Engineer: A tryptophan in a loop stands out at this site on the SGNH hydrolase-type esterase domain-containing protein from Pseudomonas. We start from an 89-residue minibinder.

Target: MKKFLLFILALASTTAFADVQHTRCIIAGDSIQTYVYAKGRAGDASKLTASLIPTMTNVSIANMSGGGQRMASGGTPGWGLVENLQALWYVTGSKQPDCMIITLGTNDWGSPEIGLKEYADSYKKVIDYSKDKGVTVVCVLPTWNKEEKVLKPHADGEWTIQQFRDEASKVCGDEGLKIFDPTKIGLKPSDFPDGLHMGAHGHQIFAKAFVKQMQEWKIFPSKA

Starting binder: KKIKTDDGEEMTEEEVEEEIEKTKEEMEELAEEIDELLPKISPKQVEEAEEVLKFIERLIKKAKSLSQLKWLLRILKLMVKNLRASAKK

The predicted pose of the binder on its target:
Amino acid sequence: MKKFLLFILALASTTAFADVQHTRCIIAGDSIQTYVYAKGRAGDASKLTASLIPTMTNVSIANMSGGGQRMASGGTPGWGLVENLQALWYVTGSKQPDCMIITLGTNDWGSPEIGLKEYADSYKKVIDYSKDKGVTVVCVLPTWNKEEKVLKPHADGEWTIQQFRDEASKVCGDEGLKIFDPTKIGLKPSDFPDGLHMGAHGHQIFAKAFVKQMQEWKIFPSKA
Amino acid sequence: KKIKTDDGEEMTEEEVEEEIEKTKEEMEELAEEIDELLPKISPKQVEEAEEVLKFIERLIKKAKSLSQLKWLLRILKLMVKNLRASAKK
Repeated sequence: MKKFLLFILALASTTAFADVQHTRCIIAGDSIQTYVYAKGRAGDASKLTASLIPTMTNVSIANMSGGGQRMASGGTPGWGLVENLQALWYVTGSKQPDCMIITLGTNDWGSPEIGLKEYADSYKKVIDYSKDKGVTVVCVLPTWNKEEKVLKPHADGEWTIQQFRDEASKVCGDEGLKIFDPTKIGLKPSDFPDGLHMGAHGHQIFAKAFVKQMQEWKIFPSKA
Repeated sequence: KKIKTDDGEEMTEEEVEEEIEKTKEEMEELAEEIDELLPKISPKQVEEAEEVLKFIERLIKKAKSLSQLKWLLRILKLMVKNLRASAKK
């Protein structure tokens, strides 16, 4: 009887095919996603959220975040995600990722020339582009060092960070998108040693909570 | 006297200017490699690459910070990687 040998061969083939399949996502963020705070210096990049996700899952992350990056361009053309999305997709080796993870708004809030309307309109345009291409969009709300700074206006701006968070939530909610709120995942003030950027521990908390939520939403595979 | 860049690094103004010039030189080298790779890929791929290059060139002219230039340099490096892969097919 040769049926047992055929069964073993079929199992091996199934395992081999599973090993080459994985989800590809882009993170489009700012310095909060490019910087592991270490005493005023950039720390070990292997400890970034974007670096940790592939160690917990079979999802590959193209971290296309940059210091000072915004959703809107304001008076600085080409620095807003709204203007560079097509180029961003080209350079990740595909015109179309499986998912786009947007984590922008802190630098919009920090830019006096950008108001809530331009932020929301730019966010909507990015969502519309992505939906047209069949790309799954996940919205990550801007975060800040907790209670005190979230409630205060930026010194030179008209708007609070909470107003930008509310605007992102509204735009994404109106589009039926999944919304991840980093202020609800157990980050503490000590995880933002300079009041803005996360250290290695903060990135690990963020990555663990984010992976769990993305798996519950079935955007990331449930089994790594 | 040090300033804090958009990426959160502390550098003197002189160090920032030196890194800007170094970054621009590296971008020029990558642009030369892109020119060498374009004849080796399909016409449709050339059309797509040239559209992205025109966009990048506009951004380089308008870049006002080291962080913007470094992000554009990273984009060019990834573009070269994609073009190398396409040229081998």

How do they meet?

Analyst: The binder's helix 3 lies against that tryptophan, target W79, and against target M64, G66, G67 and V91. Its helix 2 covers target N84, A87 and Y90. All structures and binding outcomes here come from computation, not measurement.

Engineer: What happens with G8->W in the binder's strand 2 and W71->T in helix 3?

Analyst: Predicted binding is weaker. Binder G8 only grazes target Y35 and G40, while binder W71 rests on target G66, W79 and N84. The mutant has no reliable placement. Losing the large ring could leave a gap, but the added bulk at position 8 may also matter.

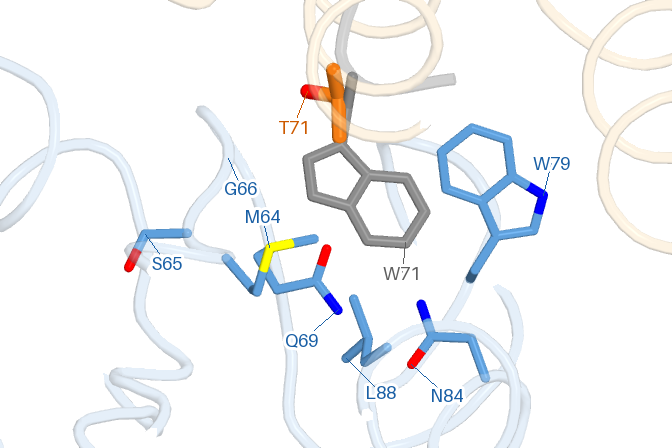
Binder W71->T near target M64, W79 and N84, with the old side chain gray, the new one orange and target residues blue. Only one of the repeated predictions is pictured each time, with dashes for its possible hydrogen bonds; only those that persist from model to model count as bonds in the text.

Engineer: And Q68->W in helix 3?

Analyst: The calculation strongly disfavors it. Binder Q68 lies against target W79, and with tryptophan there the binding arrangement becomes uncertain. The double ring may be too large for that spot.

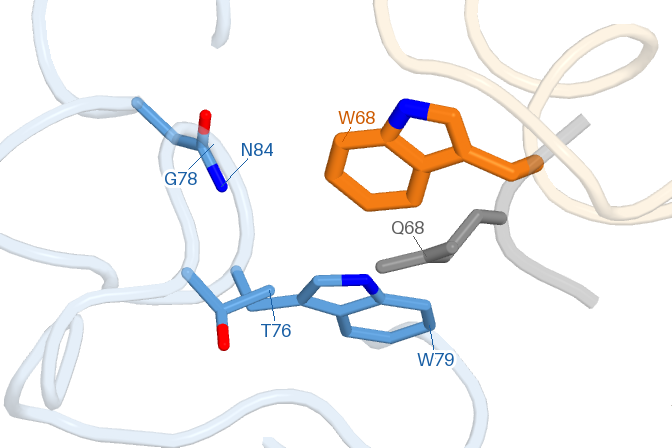
Binder Q68->W beside target W79 and N84.

Engineer: What about N82->D, further along that helix?

Analyst: It is predicted to be highly deleterious. Binder N82 hydrogen-bonds to the backbone of target Y90 and V91, and the mutant cannot be placed with confidence. Asparagine can donate hydrogen bonds to backbone carbonyls and aspartate cannot, which is a likely cause.

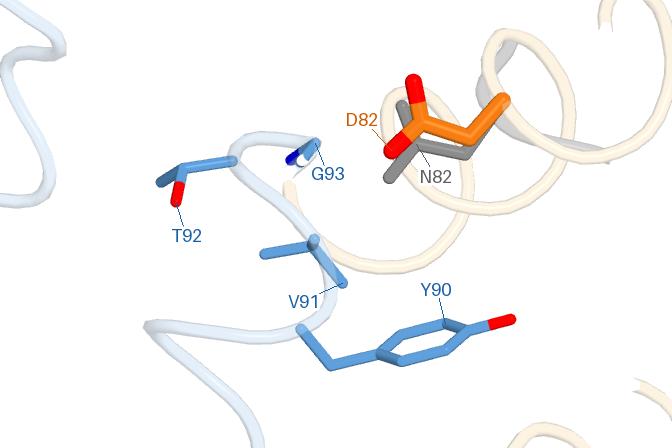
Binder N82->D, laid onto the earlier design's pose, near target Y90, V91 and G93.

Engineer: Suppose E51->K in helix 2 comes with Q68->D?

Analyst: Predicted binding is much weaker. Binder E51 hardly reaches target Q86, whereas Q68 sits on target W79. No dependable pose emerges. A short, charged aspartate may suit that aromatic surface poorly, though the charge reversal at 51 could contribute.

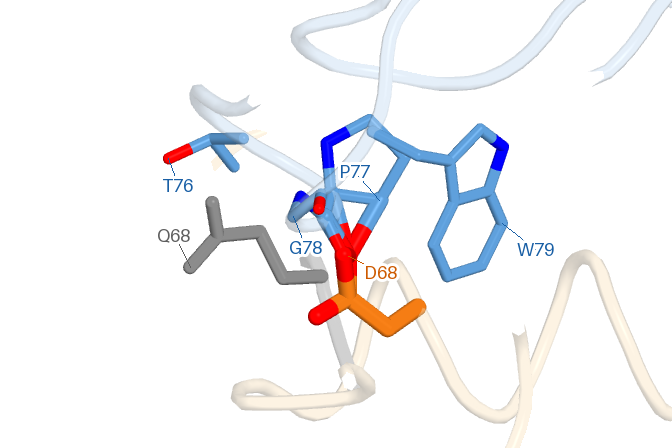
Binder Q68->D near target P77 and W79.

Engineer: How do I56->V in helix 2 and L78->Y in helix 3 fare?

Analyst: The pair is favored by the calculation and becomes the best design so far. Binder position 56 has no stable target contact before or after. Binder Y78 keeps the leucine's contacts with target M64 and V91, reaches A62, and hydrogen-bonds to the N63 backbone. Binder E9, E48 and N82 also pick up target Y35, Y90 and G93, respectively. The longer, hydroxyl-tipped ring offers a plausible explanation, but neither mutation is tested alone.

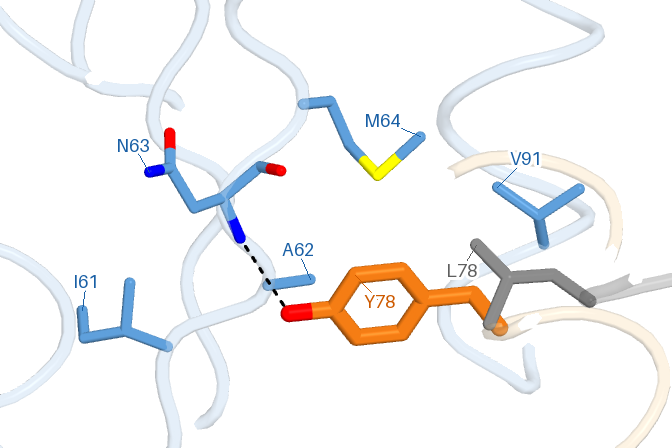
Binder L78->Y near target A62, N63, M64 and V91.

Engineer: With those carried forward, what does D6->N do in the binder's early loop?

Analyst: It is predicted to be neutral, so D6 stays. Both side chains rest on target G67, suggesting that this contact does not need the charge.

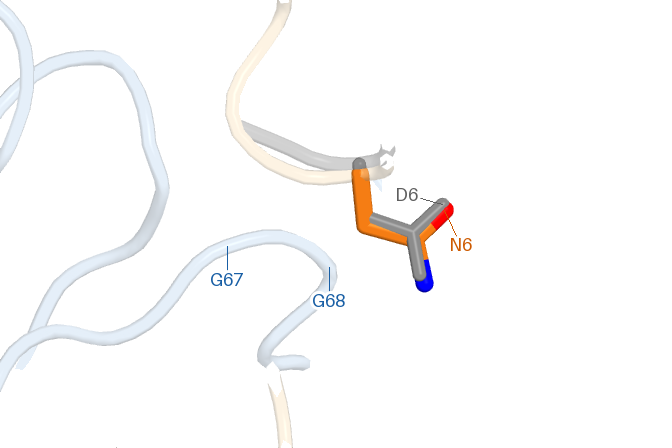
Binder D6->N beside target G67 and G68.

Engineer: And S67->M in helix 3?

Analyst: This mutant is heavily disfavored. Methionine still touches target G67, as the serine does, but the binder shifts. Binder D7 loses its hydrogen bond to target T34, and binder E10 its backbone bond to target G40. So close to the target's backbone, there is probably little room for a long side chain.

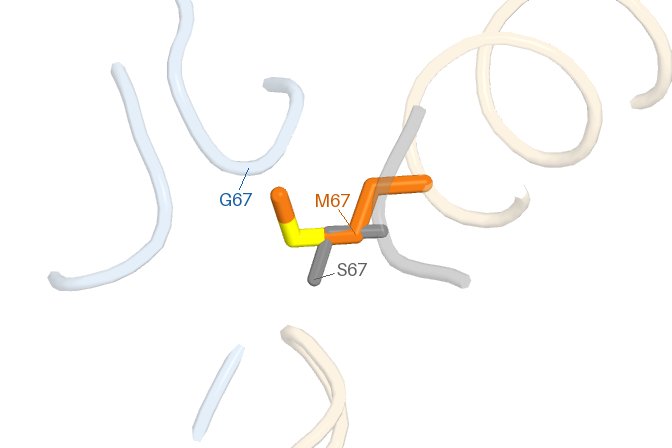
Binder S67->M next to target G67.

Engineer: What of E48->R in helix 2?

Analyst: Predicted binding is weaker. Glutamate and arginine both lie against target Y90, so the contacts do not explain the drop.

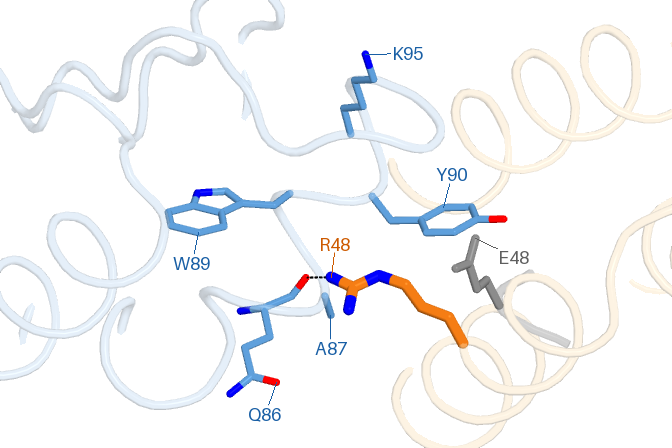
Binder E48->R near target W89, Y90 and K95.

Engineer: How about R74->G in helix 3?

Analyst: The calculation disfavors it by a wide margin. Binder R74 hydrogen-bonds to the backbone of target S65, and without it the pose is unresolved. Glycine removes that side-chain donor and may also loosen the helix.

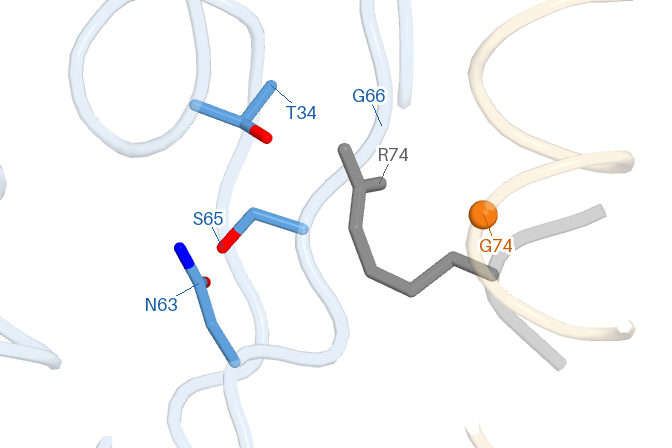
Binder R74->G near target N63, S65 and G66.

Engineer: What if D7->E in the early loop is paired with N82->Q?

Analyst: Together they are predicted to be deleterious. Binder E7 keeps the hydrogen bond to target T34 and loses the one to the G67 backbone, instead touching S31 and Y35 and bonding through backbone to H197. Binder Q82 bonds to the backbone of target G93 in place of V91, and binder E48 gains a bond to target S94. The longer side chains may trade well-placed bonds for poorer ones, but their effects cannot be separated.

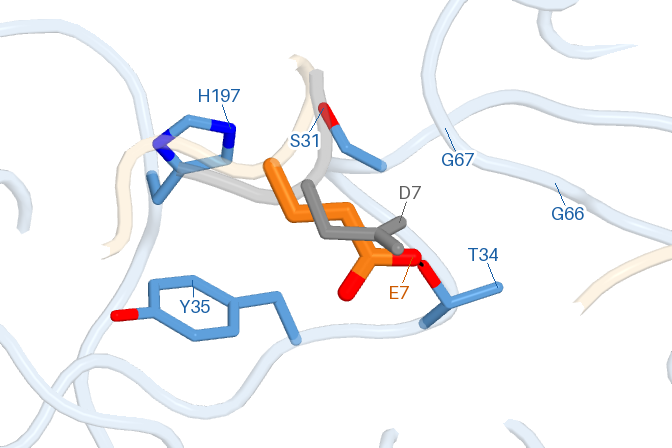
Binder D7->E near target S31, T34, Y35, G67 and H197.

Engineer: Take V52->S in helix 2 with Q68->H. What then?

Analyst: Predicted binding is stronger, making this the best design so far. Binder S52 touches target Y90, as the valine does. Binder H68 stays on target W79 and adds a hydrogen bond to N84, which a compact, polar ring seems suited to do. Binder F55 gains target Q86, L59 gains target N84, and S67 bonds to the target's G67 backbone, while binder E9 and E10 lose contacts with target Y35, G40 and R41. The credit belongs to the pair.

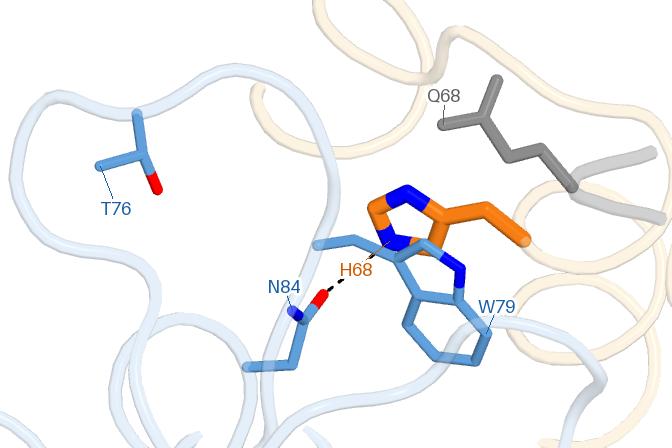
Binder Q68->H beside target W79 and N84.

Engineer: From there, what do F55->L in helix 2 and H68->T give?

Analyst: They give far weaker predicted binding. Binder F55 spans target N84, Q86 and A87, but leucine retains only A87. Binder T68 touches target P77 and W79 without the bond to N84, and binder W71 comes off target W79. Either smaller side chain could be responsible for thinning this patch.

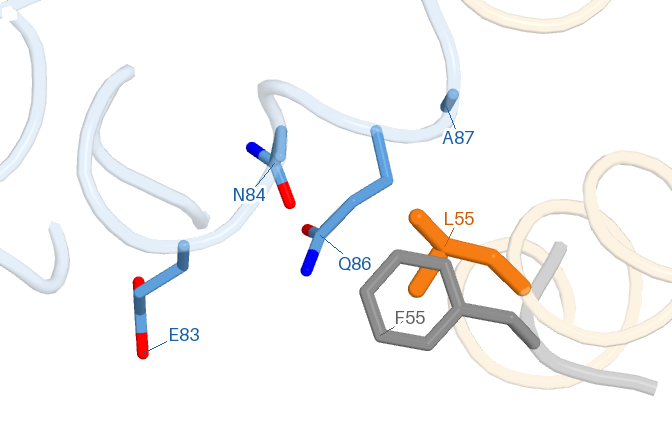
Binder F55->L near target N84, Q86 and A87.

Engineer: And the binder's S65->P, in the loop before helix 3?

Analyst: It is predicted to be beneficial and joins the best design so far. Serine and proline both just brush target W79, and binder W71 loses its contact with target S65, so the contacts offer no explanation. Proline might stiffen the loop.

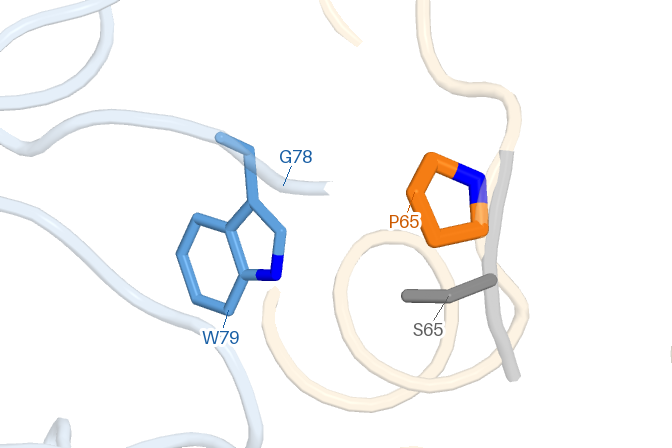
Binder S65->P near target G78 and W79.

Engineer: What comes of Q45->E in helix 2?

Analyst: The calculation favors it, and it is carried forward. Binder Q45 touches target S94. Glutamate keeps that contact, lies against target Y90 and hydrogen-bonds to it, plausibly because a carboxylate is a good acceptor for a tyrosine hydroxyl. Binder S52 also gains a bond to the backbone of target A87, while binder V56 loses touch with that residue.

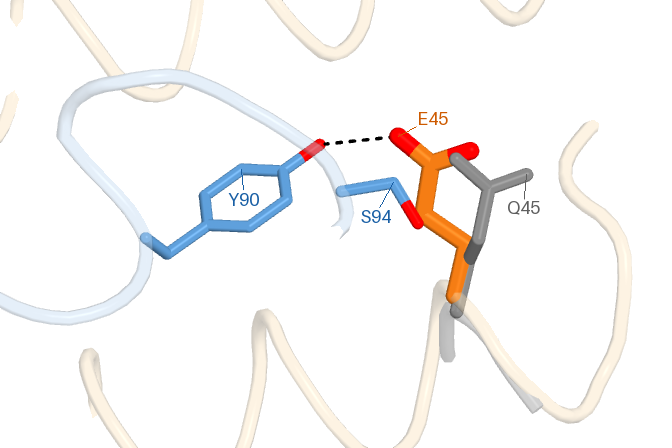
Binder Q45->E beside target Y90 and S94.

Engineer: How does N82->D fare on this background?

Analyst: Predicted binding is weaker here too. Binder D82 still touches target Y90 and G93, but exchanges the backbone bonds to Y90 and V91 for one to S94. Binder E45 loses its contacts with target Y90 and S94. This again suggests that position 82 needs a donor, and glutamine's different bonding earlier hints that length matters too.

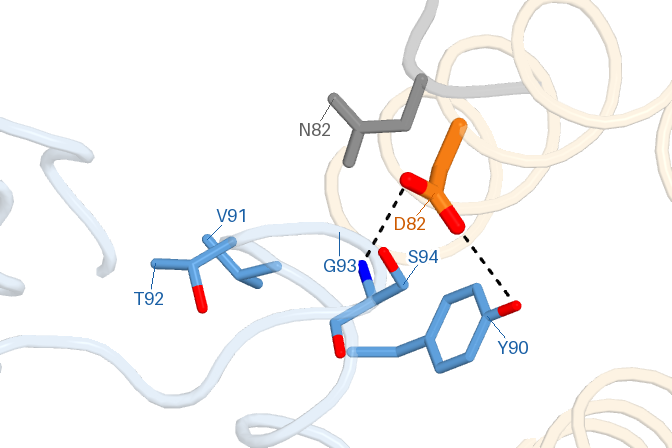
Binder N82->D near target Y90, V91, G93 and S94.

Engineer: Which design comes out best overall?

Analyst: The one carrying Q45->E, V52->S, I56->V, S65->P, Q68->H and L78->Y. Its predicted binding is much stronger than the start's, and its interface is modelled with confidence.

Final binder: KKIKTDDGEEMTEEEVEEEIEKTKEEMEELAEEIDELLPKISPKEVEEAEESLKFVERLIKKAKPLSHLKWLLRILKYMVKNLRASAKK

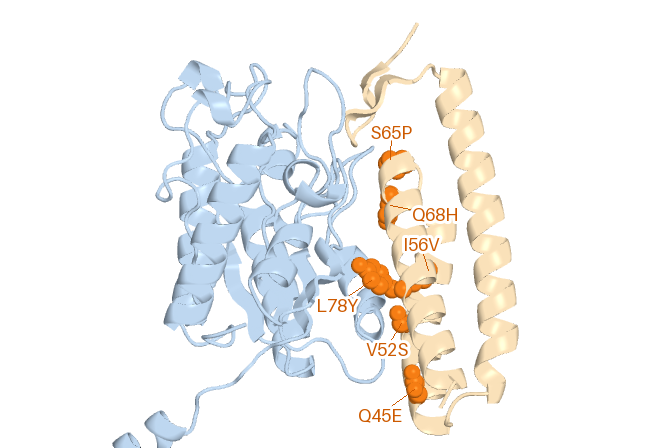
The whole final complex, with the target pale blue, the binder pale orange and side chains that differ from the start as orange spheres.

Engineer: So what does this target want from a binder?

Analyst: The predictions favor nonpolar packing edged with hydrogen bonds, many to the target's backbone. Binder W71, I75 and Y78 cover the surface around target M64, with H68 bridging target W79 and N84, and F55 on target Q86 and A87. Support for the individual aromatic residues comes from contacts and paired mutations, so it is less certain.

Single mutations make a firmer case for a donor at binder R74 facing target S65, an amide at binder N82 facing target Y90 and V91, and a small residue at binder S67 against target G67. They also favor glutamates at binder 45 and 48 near target Y90 and S94, and proline at binder 65. The calculation disfavors bulk at binder 67, tryptophan at 68, glycine at 74, arginine at 48 and aspartate at 82.